Client: The target is a helix-turn-helix transcriptional regulator from Thermodesulfobacteriota: MKEPTNVQIIEQNGVPVFAVIPYDEYLQAFPSVEADDDTLIPHEVVSILVDQDCNLVKAWRLHLGLTQKDVASRAGISQAALSQMEKSDNLRTSTLEKLAAAMNLTVEQLTD

The starting nanobody, numbered sequentially, is: EVQLVESGGGLVQAGGSLRLSCVASGITSLSPHMAWYRQPPGNERDWVATIGGGTIRYADSVKGRFTVSRDNAKNTLYLQMNSLEPEDTATYYCWDPIKEIWGQGTLVTVSS

Modelled complex:
């Protein structure tokens, strides 16, 4: 449930404001607001997976609007290493832990 | 080929406001996920905010003062900056993470 102007959202847990934004407009966007965000992959991330044909690490980074340099720096790895990880389909759990922490995600959000 | 062009930068006194614009040139639209970055003089580029799929995120340093919005009909991304502080002085860039394109940047100088 979302507000249109100063309350477009998400800072307050999304309360539908019937007079300001139609509930059906909120429902069209509902995949972007997960109830249990720690364990769910947003619709927007899934769309990137499909449209860009990439792995979850890259899809999440693109969704978050972060550069490889930024994520690599946060994860304590080289940009080249991140580039390789974004092409891999079998990352070690320890690698996934570093990337999840860098992007403020859970490891489950980075695994199929 | 798509180019991103920022505008709206300038000199403003502390406490003031500016609104930056980022327009995508060419036939294609802005990507569904867009971000703002800034580069203070002599420093690395820092993430400021991301808008994508109905989700908007802000860096802690700008939360509550900056607002991102977009106008798809005008193919334009906006950054409204209020309560500006001298530490906000930087060149501001829009970033299209899907196309991996940076704008040319627009300089914001906040004087005390």
């Amino acid at each position: 449930m979302k507000e249109p102007t100063n309350v477009q959202i998400i800072e307050q847990n999304g309360v539908p404001v019937f007079a300001v934004i139609p509930y059906d407009e909120y429902l069209q966007a509902f995949p972007s607001v997960e109830a249990d965000d720690d364990t769910l992959i947003p619709h927007e991330v899934v769309s990137i997976l499909v449209d860009q044909d990439c792995n979850l690490v890259k899809a999440w980074r693109l969704h978050l609007g972060l550069t490889q340099k930024d994520v690599a720096s946060r994860a304590g790895i080289s940009q080249a290493a991140l580039s390789q990880m974004e092409k891999s389909d079998n990352l070690r759990t320890s690698t996934l832990e570093k990337l999840a922490a860098a992007m403020n995600l859970t490891v489950e959000q980075l695994t199929d | 080929e798509v180019q991103l062009v920022e505008s709206g930068g300038g000199l403003v006194q502390a406490g003031g406001s500016l609104r930056l614009s980022c327009v995508a040139s060419g036939i294609t639209s802005l990507s569904p996920h867009m971000a703002w970055y800034r580069q203070p003089p002599g420093n690395e580029r820092d993430w400021v905010a991301t808008i994508g799929g109905g989700t908007i995120r802000y860096a802690d340093s700008v939360k509550g003062r900056f607002t991102v919005s977009r106008d798809n009909a005008k193919n334009t991304l906006y950054l409204q900056m209020n309560s500006l502080e001298p530490e906000d002085t930087a060149t501001y860039y829009c970033w299209d993470p899907i196309k991996e394109i940076w704008g040319q940047g627009t300089l914001v100088t906040v004087s005390s």

Consultant: All structures and binding effects here are computed, not measured.

Client: What are the binder mutations H33N, T50A, G53V and Y58I together likely to do to binding?

Consultant: Likely diminish it. In the binder's CDR1, H33 hydrogen-bonds to target H63, and in CDR2, T50 bonds to target L64's backbone. Their replacements only graze the target. V53 gains a backbone hydrogen bond to target E44, while position 58 makes no steady contact. The lost bonds may matter, but no mutation is isolated.

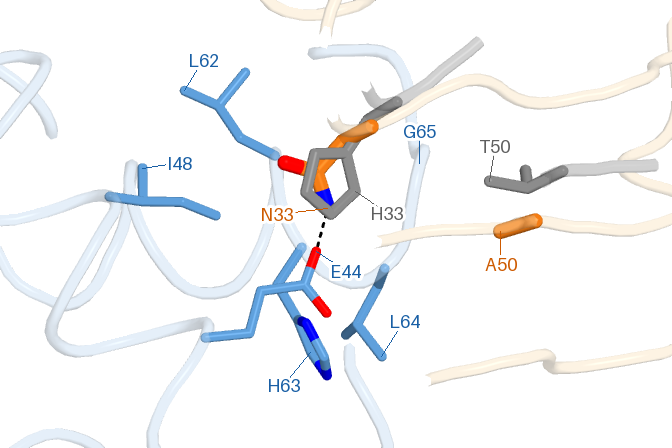
H33N and T50A near target E44, I48 and L62 to G65, with old side chains gray, new ones orange and target residues blue. These views use one predicted model apiece and draw its polar contacts as dashes; the discussion ignores those that don't recur across predictions.

Client: What does R57W in CDR2 do to binding?

Consultant: It is predicted to strengthen binding. Arginine rests against target L64, whereas tryptophan covers both H63 and L64. Its broad ring probably suits this partly nonpolar patch. Binder T50 and W95 also gain packing, although framework Y37 loses its hydrogen bond to target D70. This candidate becomes the parent.

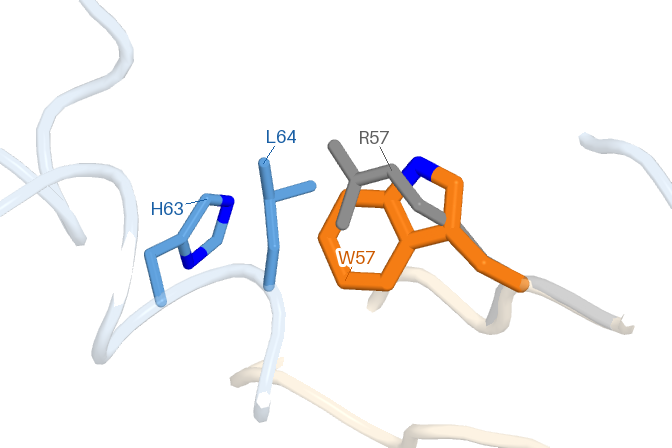
R57W beside target H63 and L64, with the old binder laid onto the new pose.

Client: Suppose T50N were present. Would this be a poorer binder?

Consultant: Yes, a much poorer one in the predictions. Threonine bonds to target L64's backbone and nestles against L64 and G65. Asparagine bonds to target H63's backbone instead, and the pose shifts. Apparently the position of the hydrogen bond matters, so polarity alone is insufficient.

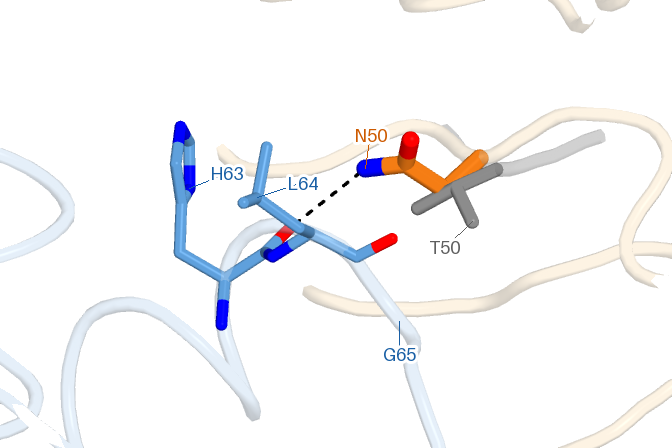
T50N beside target H63, L64 and G65.

Client: Is G54H in CDR2 a favourable change?

Consultant: It is predicted to be neutral. Glycine only brushes target E44, and histidine hydrogen-bonds to it. That bond may merely replace one with water. The parent stays.

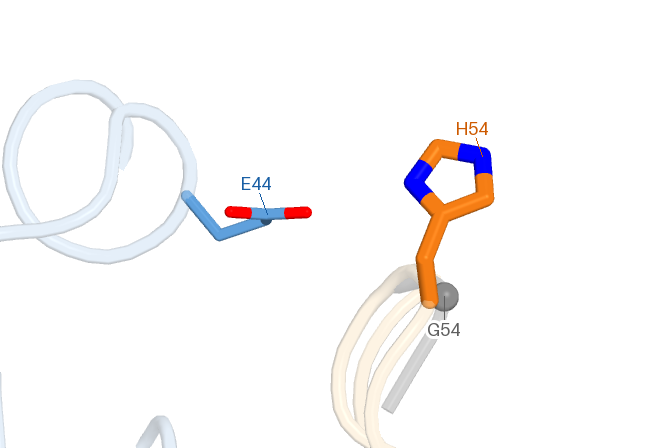
G54H beside target E44.

Client: Would combining H33N, G52Y, Y58R and I98V hurt the binder's grip?

Consultant: Yes, predicted binding weakens sharply, and no reliable pose emerges. In the parent, H33 bonds to target H63, G52 lies near target E44 and H63, and I98 in CDR3 touches target I48 and L62. Y58 has no steady contact. Lost contacts or crowding could be responsible, but the mutations cannot be separated.

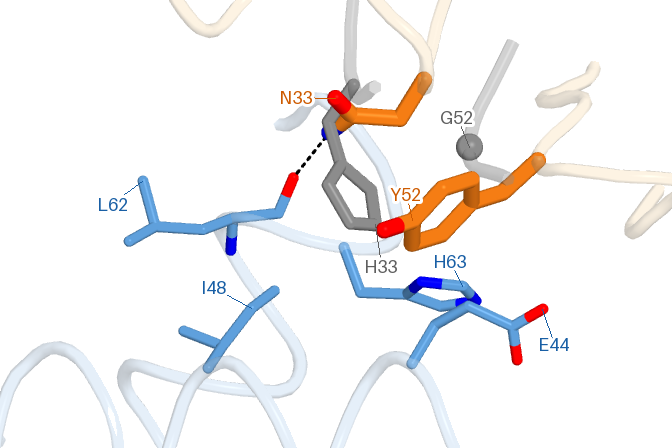
H33N and G52Y near target E44, I48, L62 and H63.

Client: Claim: a candidate with S29F, G53D, G54H and W57Y binds about as well as the parent. True or false?

Consultant: False; it is predicted to bind better. Y57 keeps the ring packing on target H63 and L64 and adds a hydrogen bond to H63. Binder D53 and H54 make backbone hydrogen bonds to target E44, which binder T55 now bonds to as well, although D53 brings a like charge close. Position 29, in CDR1, has no steady contact. The richer network plausibly helps, but no single mutation earns the credit. All four carry forward.

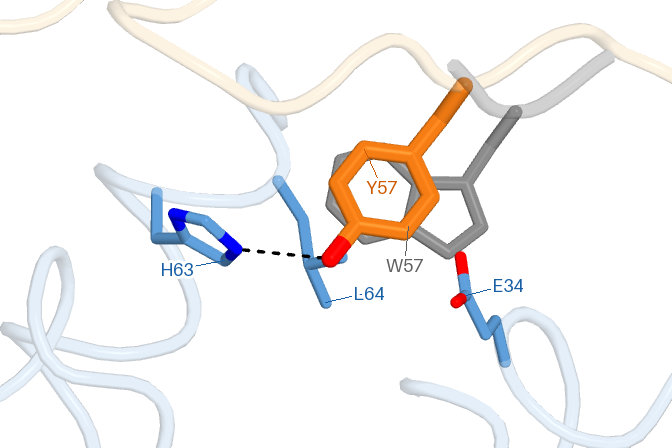
W57Y with target E34, H63 and L64.

Client: What are G52K, D53S, T55I and Y57H together likely to do?

Consultant: Likely diminish binding greatly, leaving no dependable pose. All four alter the CDR2 stretch facing target E44, H63 and L64. Isoleucine lacks T55's hydrogen-bonding hydroxyl, histidine is shorter than Y57, and lysine adds bulk at 52. Any of these could contribute.

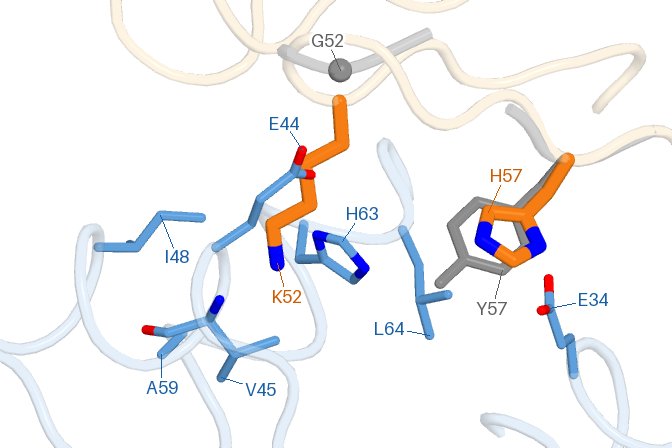
Y57H and G52K laid onto the earlier pose, with target E34, E44, V45, I48, A59, H63 and L64.

Client: What does Y57V alone do?

Consultant: It greatly weakens predicted binding. Tyrosine lies against target H63 and L64 and bonds to H63, while valine makes no lasting contact. A nonpolar side chain seems of little use here unless it can reach.

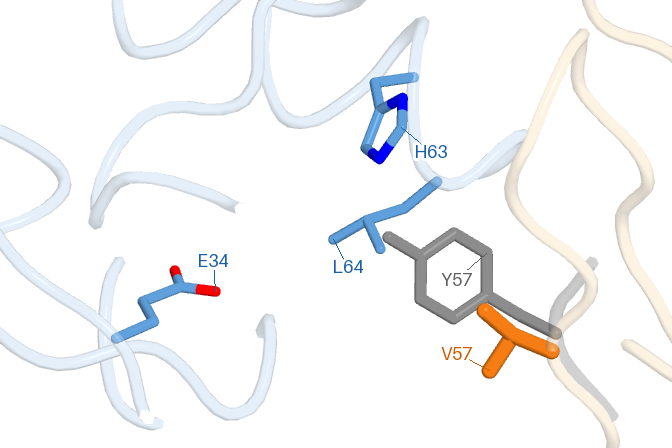
Y57V with target E34, H63 and L64.

Client: Suppose I98F were present. Would this be a poorer binder?

Consultant: No, a better one is predicted. In this parent, isoleucine only skims target Q52 and L62. Phenylalanine settles against both and against I48, probably burying more of this largely hydrophobic helical surface. Binder Y37 loses a bond to target G65's backbone, but the candidate becomes the parent.

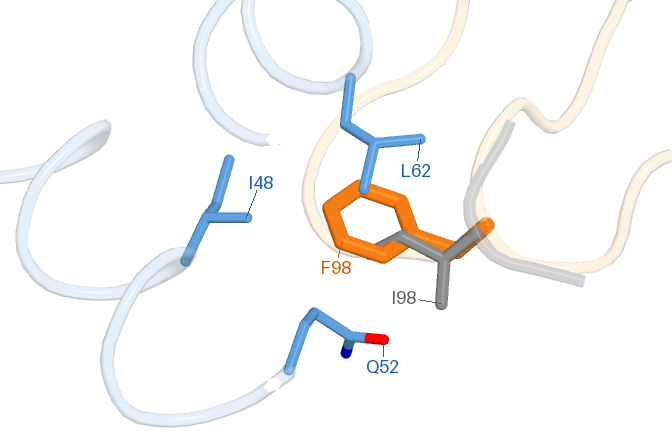
I98F beside target I48, Q52 and L62.

Client: Is F98K a favourable change?

Consultant: No, it is predicted to be strongly unfavourable. Lysine loses target I48 and scarcely meets Q52 and L62, while the contacts of binder H33 rearrange. A flexible, charged chain is probably a poor substitute for a ring on this uncharged patch.

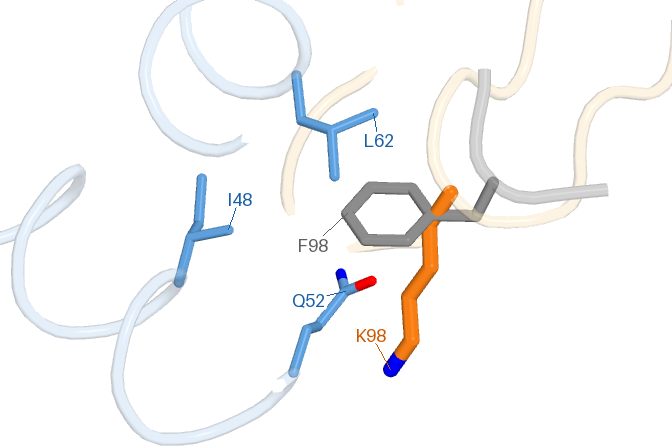
F98K beside target I48, Q52 and L62.

Client: Would H33F hurt the binder's grip?

Consultant: Yes, it is expected to weaken it severely. Phenylalanine touches the same target residues, E44, I48 and H63, but cannot make histidine's hydrogen bond to the H63 backbone. That suggests this position needs a polar group as well as packing.

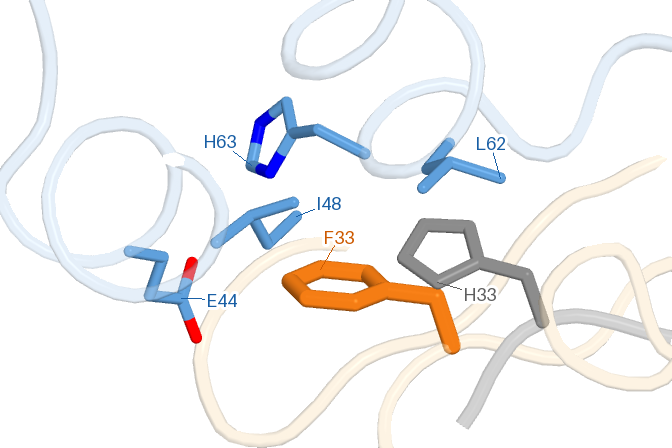
H33F among target E44, I48, L62 and H63.

Client: Claim: the P32S candidate and the parent bind about equally. True or false?

Consultant: False; the candidate is predicted to bind better and becomes the parent. Neither residue at this CDR1 position contacts the target steadily. Its neighbour H33, however, trades packing on target I48 and the bond to H63's backbone for hydrogen bonds to the target E44 and H63 side chains. Removing the rigid proline may let the loop reposition H33.

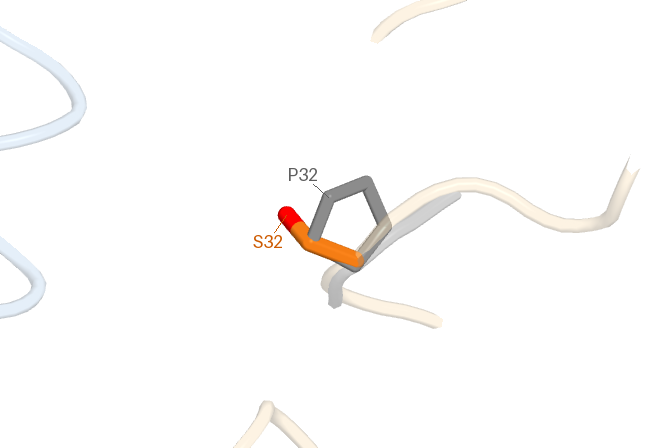
P32S, with no target residue close enough to be drawn.

Client: What is G52I likely to do to binding?

Consultant: Likely diminish it drastically, with no credible pose remaining. Glycine makes only glancing contact with target E44. A branched side chain may crowd the interface or distort CDR2, though the contacts cannot show which.

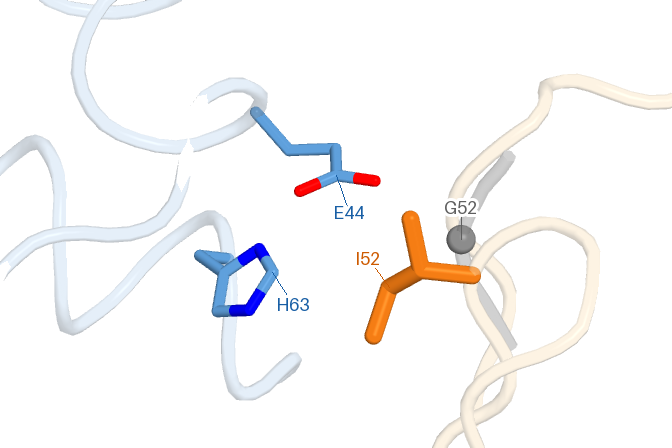
G52I near target E44 and H63.

Client: What does F98W do?

Consultant: It weakens predicted binding substantially. Tryptophan still lies against target I48 and Q52 but loses L62. The larger ring apparently cannot sit where phenylalanine meets all three.

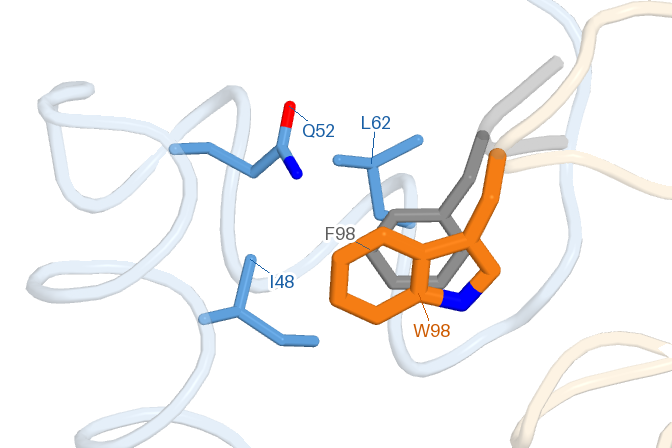
F98W beside target I48, Q52 and L62.

Client: Suppose T50V were present. Would this be a poorer binder?

Consultant: Yes, far poorer by prediction, with no trustworthy pose. Valine has nearly threonine's shape but replaces its hydroxyl with a methyl. That points to the hydrogen bond with target L64's backbone, which the alanine and asparagine candidates also lack.

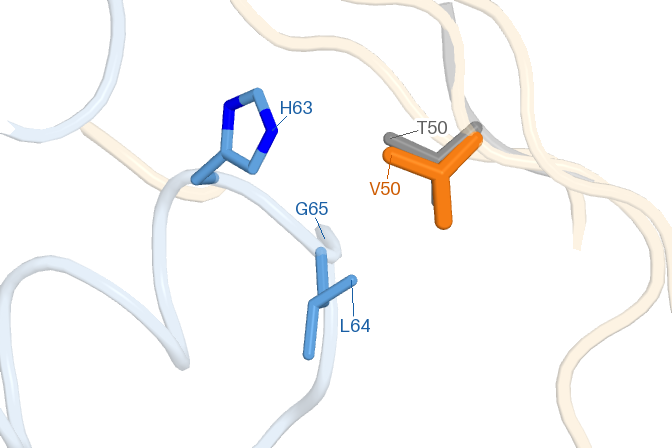
T50V laid onto the earlier pose, beside target H63, L64 and G65.

Client: Is G52K alone a favourable change?

Consultant: No, it is predicted to be highly unfavourable. Glycine sits near target E44, so lysine might seem to offer a salt bridge, yet no convincing pose forms. Every candidate with a side chain at 52 loses its pose, suggesting that space or backbone freedom matters more than charge.

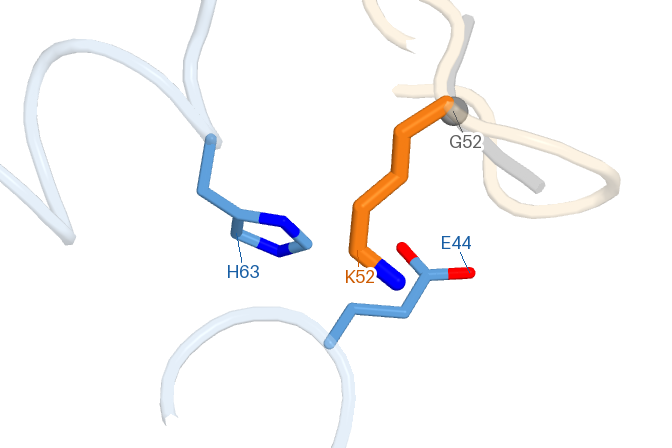
G52K laid onto the earlier pose, near target E44 and H63.

Client: Which design comes out best?

Consultant: The P32S candidate, predicted to bind far better than the start. Overall it carries S29F, P32S, G53D, G54H, R57Y and I98F: EVQLVESGGGLVQAGGSLRLSCVASGITFLSSHMAWYRQPPGNERDWVATIGDHTIYYADSVKGRFTVSRDNAKNTLYLQMNSLEPEDTATYYCWDPFKEIWGQGTLVTVSS

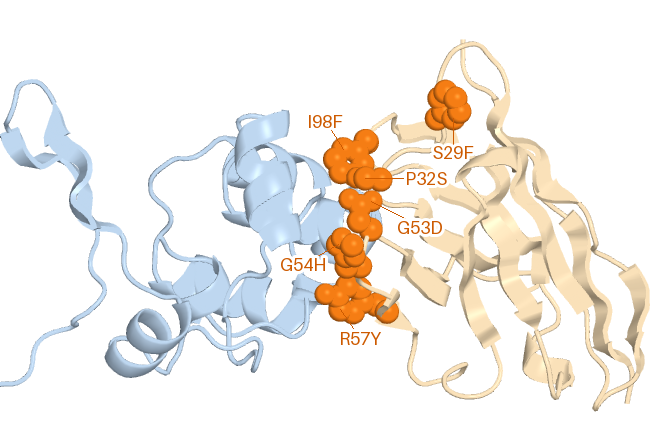
The final complex, with the target pale blue, the binder pale orange and side chains differing from the start as orange spheres.

Client: What does this target want from a binder?

Consultant: The predictions favour hydrogen bonds and well-fitted rings around target E44 and L62 to G65. On the binder, that means histidine at 33 bonding to target E44 and H63, and threonine at 50 bonding to target L64's backbone. Position 57 favours a large aromatic, tyrosine in the best design, over target H63 and L64. Position 98 favours phenylalanine across target I48, Q52 and L62. Glycine suits 52, serine beats proline at 32, and residues 53 to 55 supply hydrogen bonds to target E44.

Binder Y37, W47, W95 and W102 contact target L66 and T67, and the binder's own E44 forms a salt bridge with target K69, though no candidate mutates these.

The predictions argue against bulk at 52, replacing T50, a nonpolar ring at 33, a short side chain at 57, and lysine or tryptophan at 98.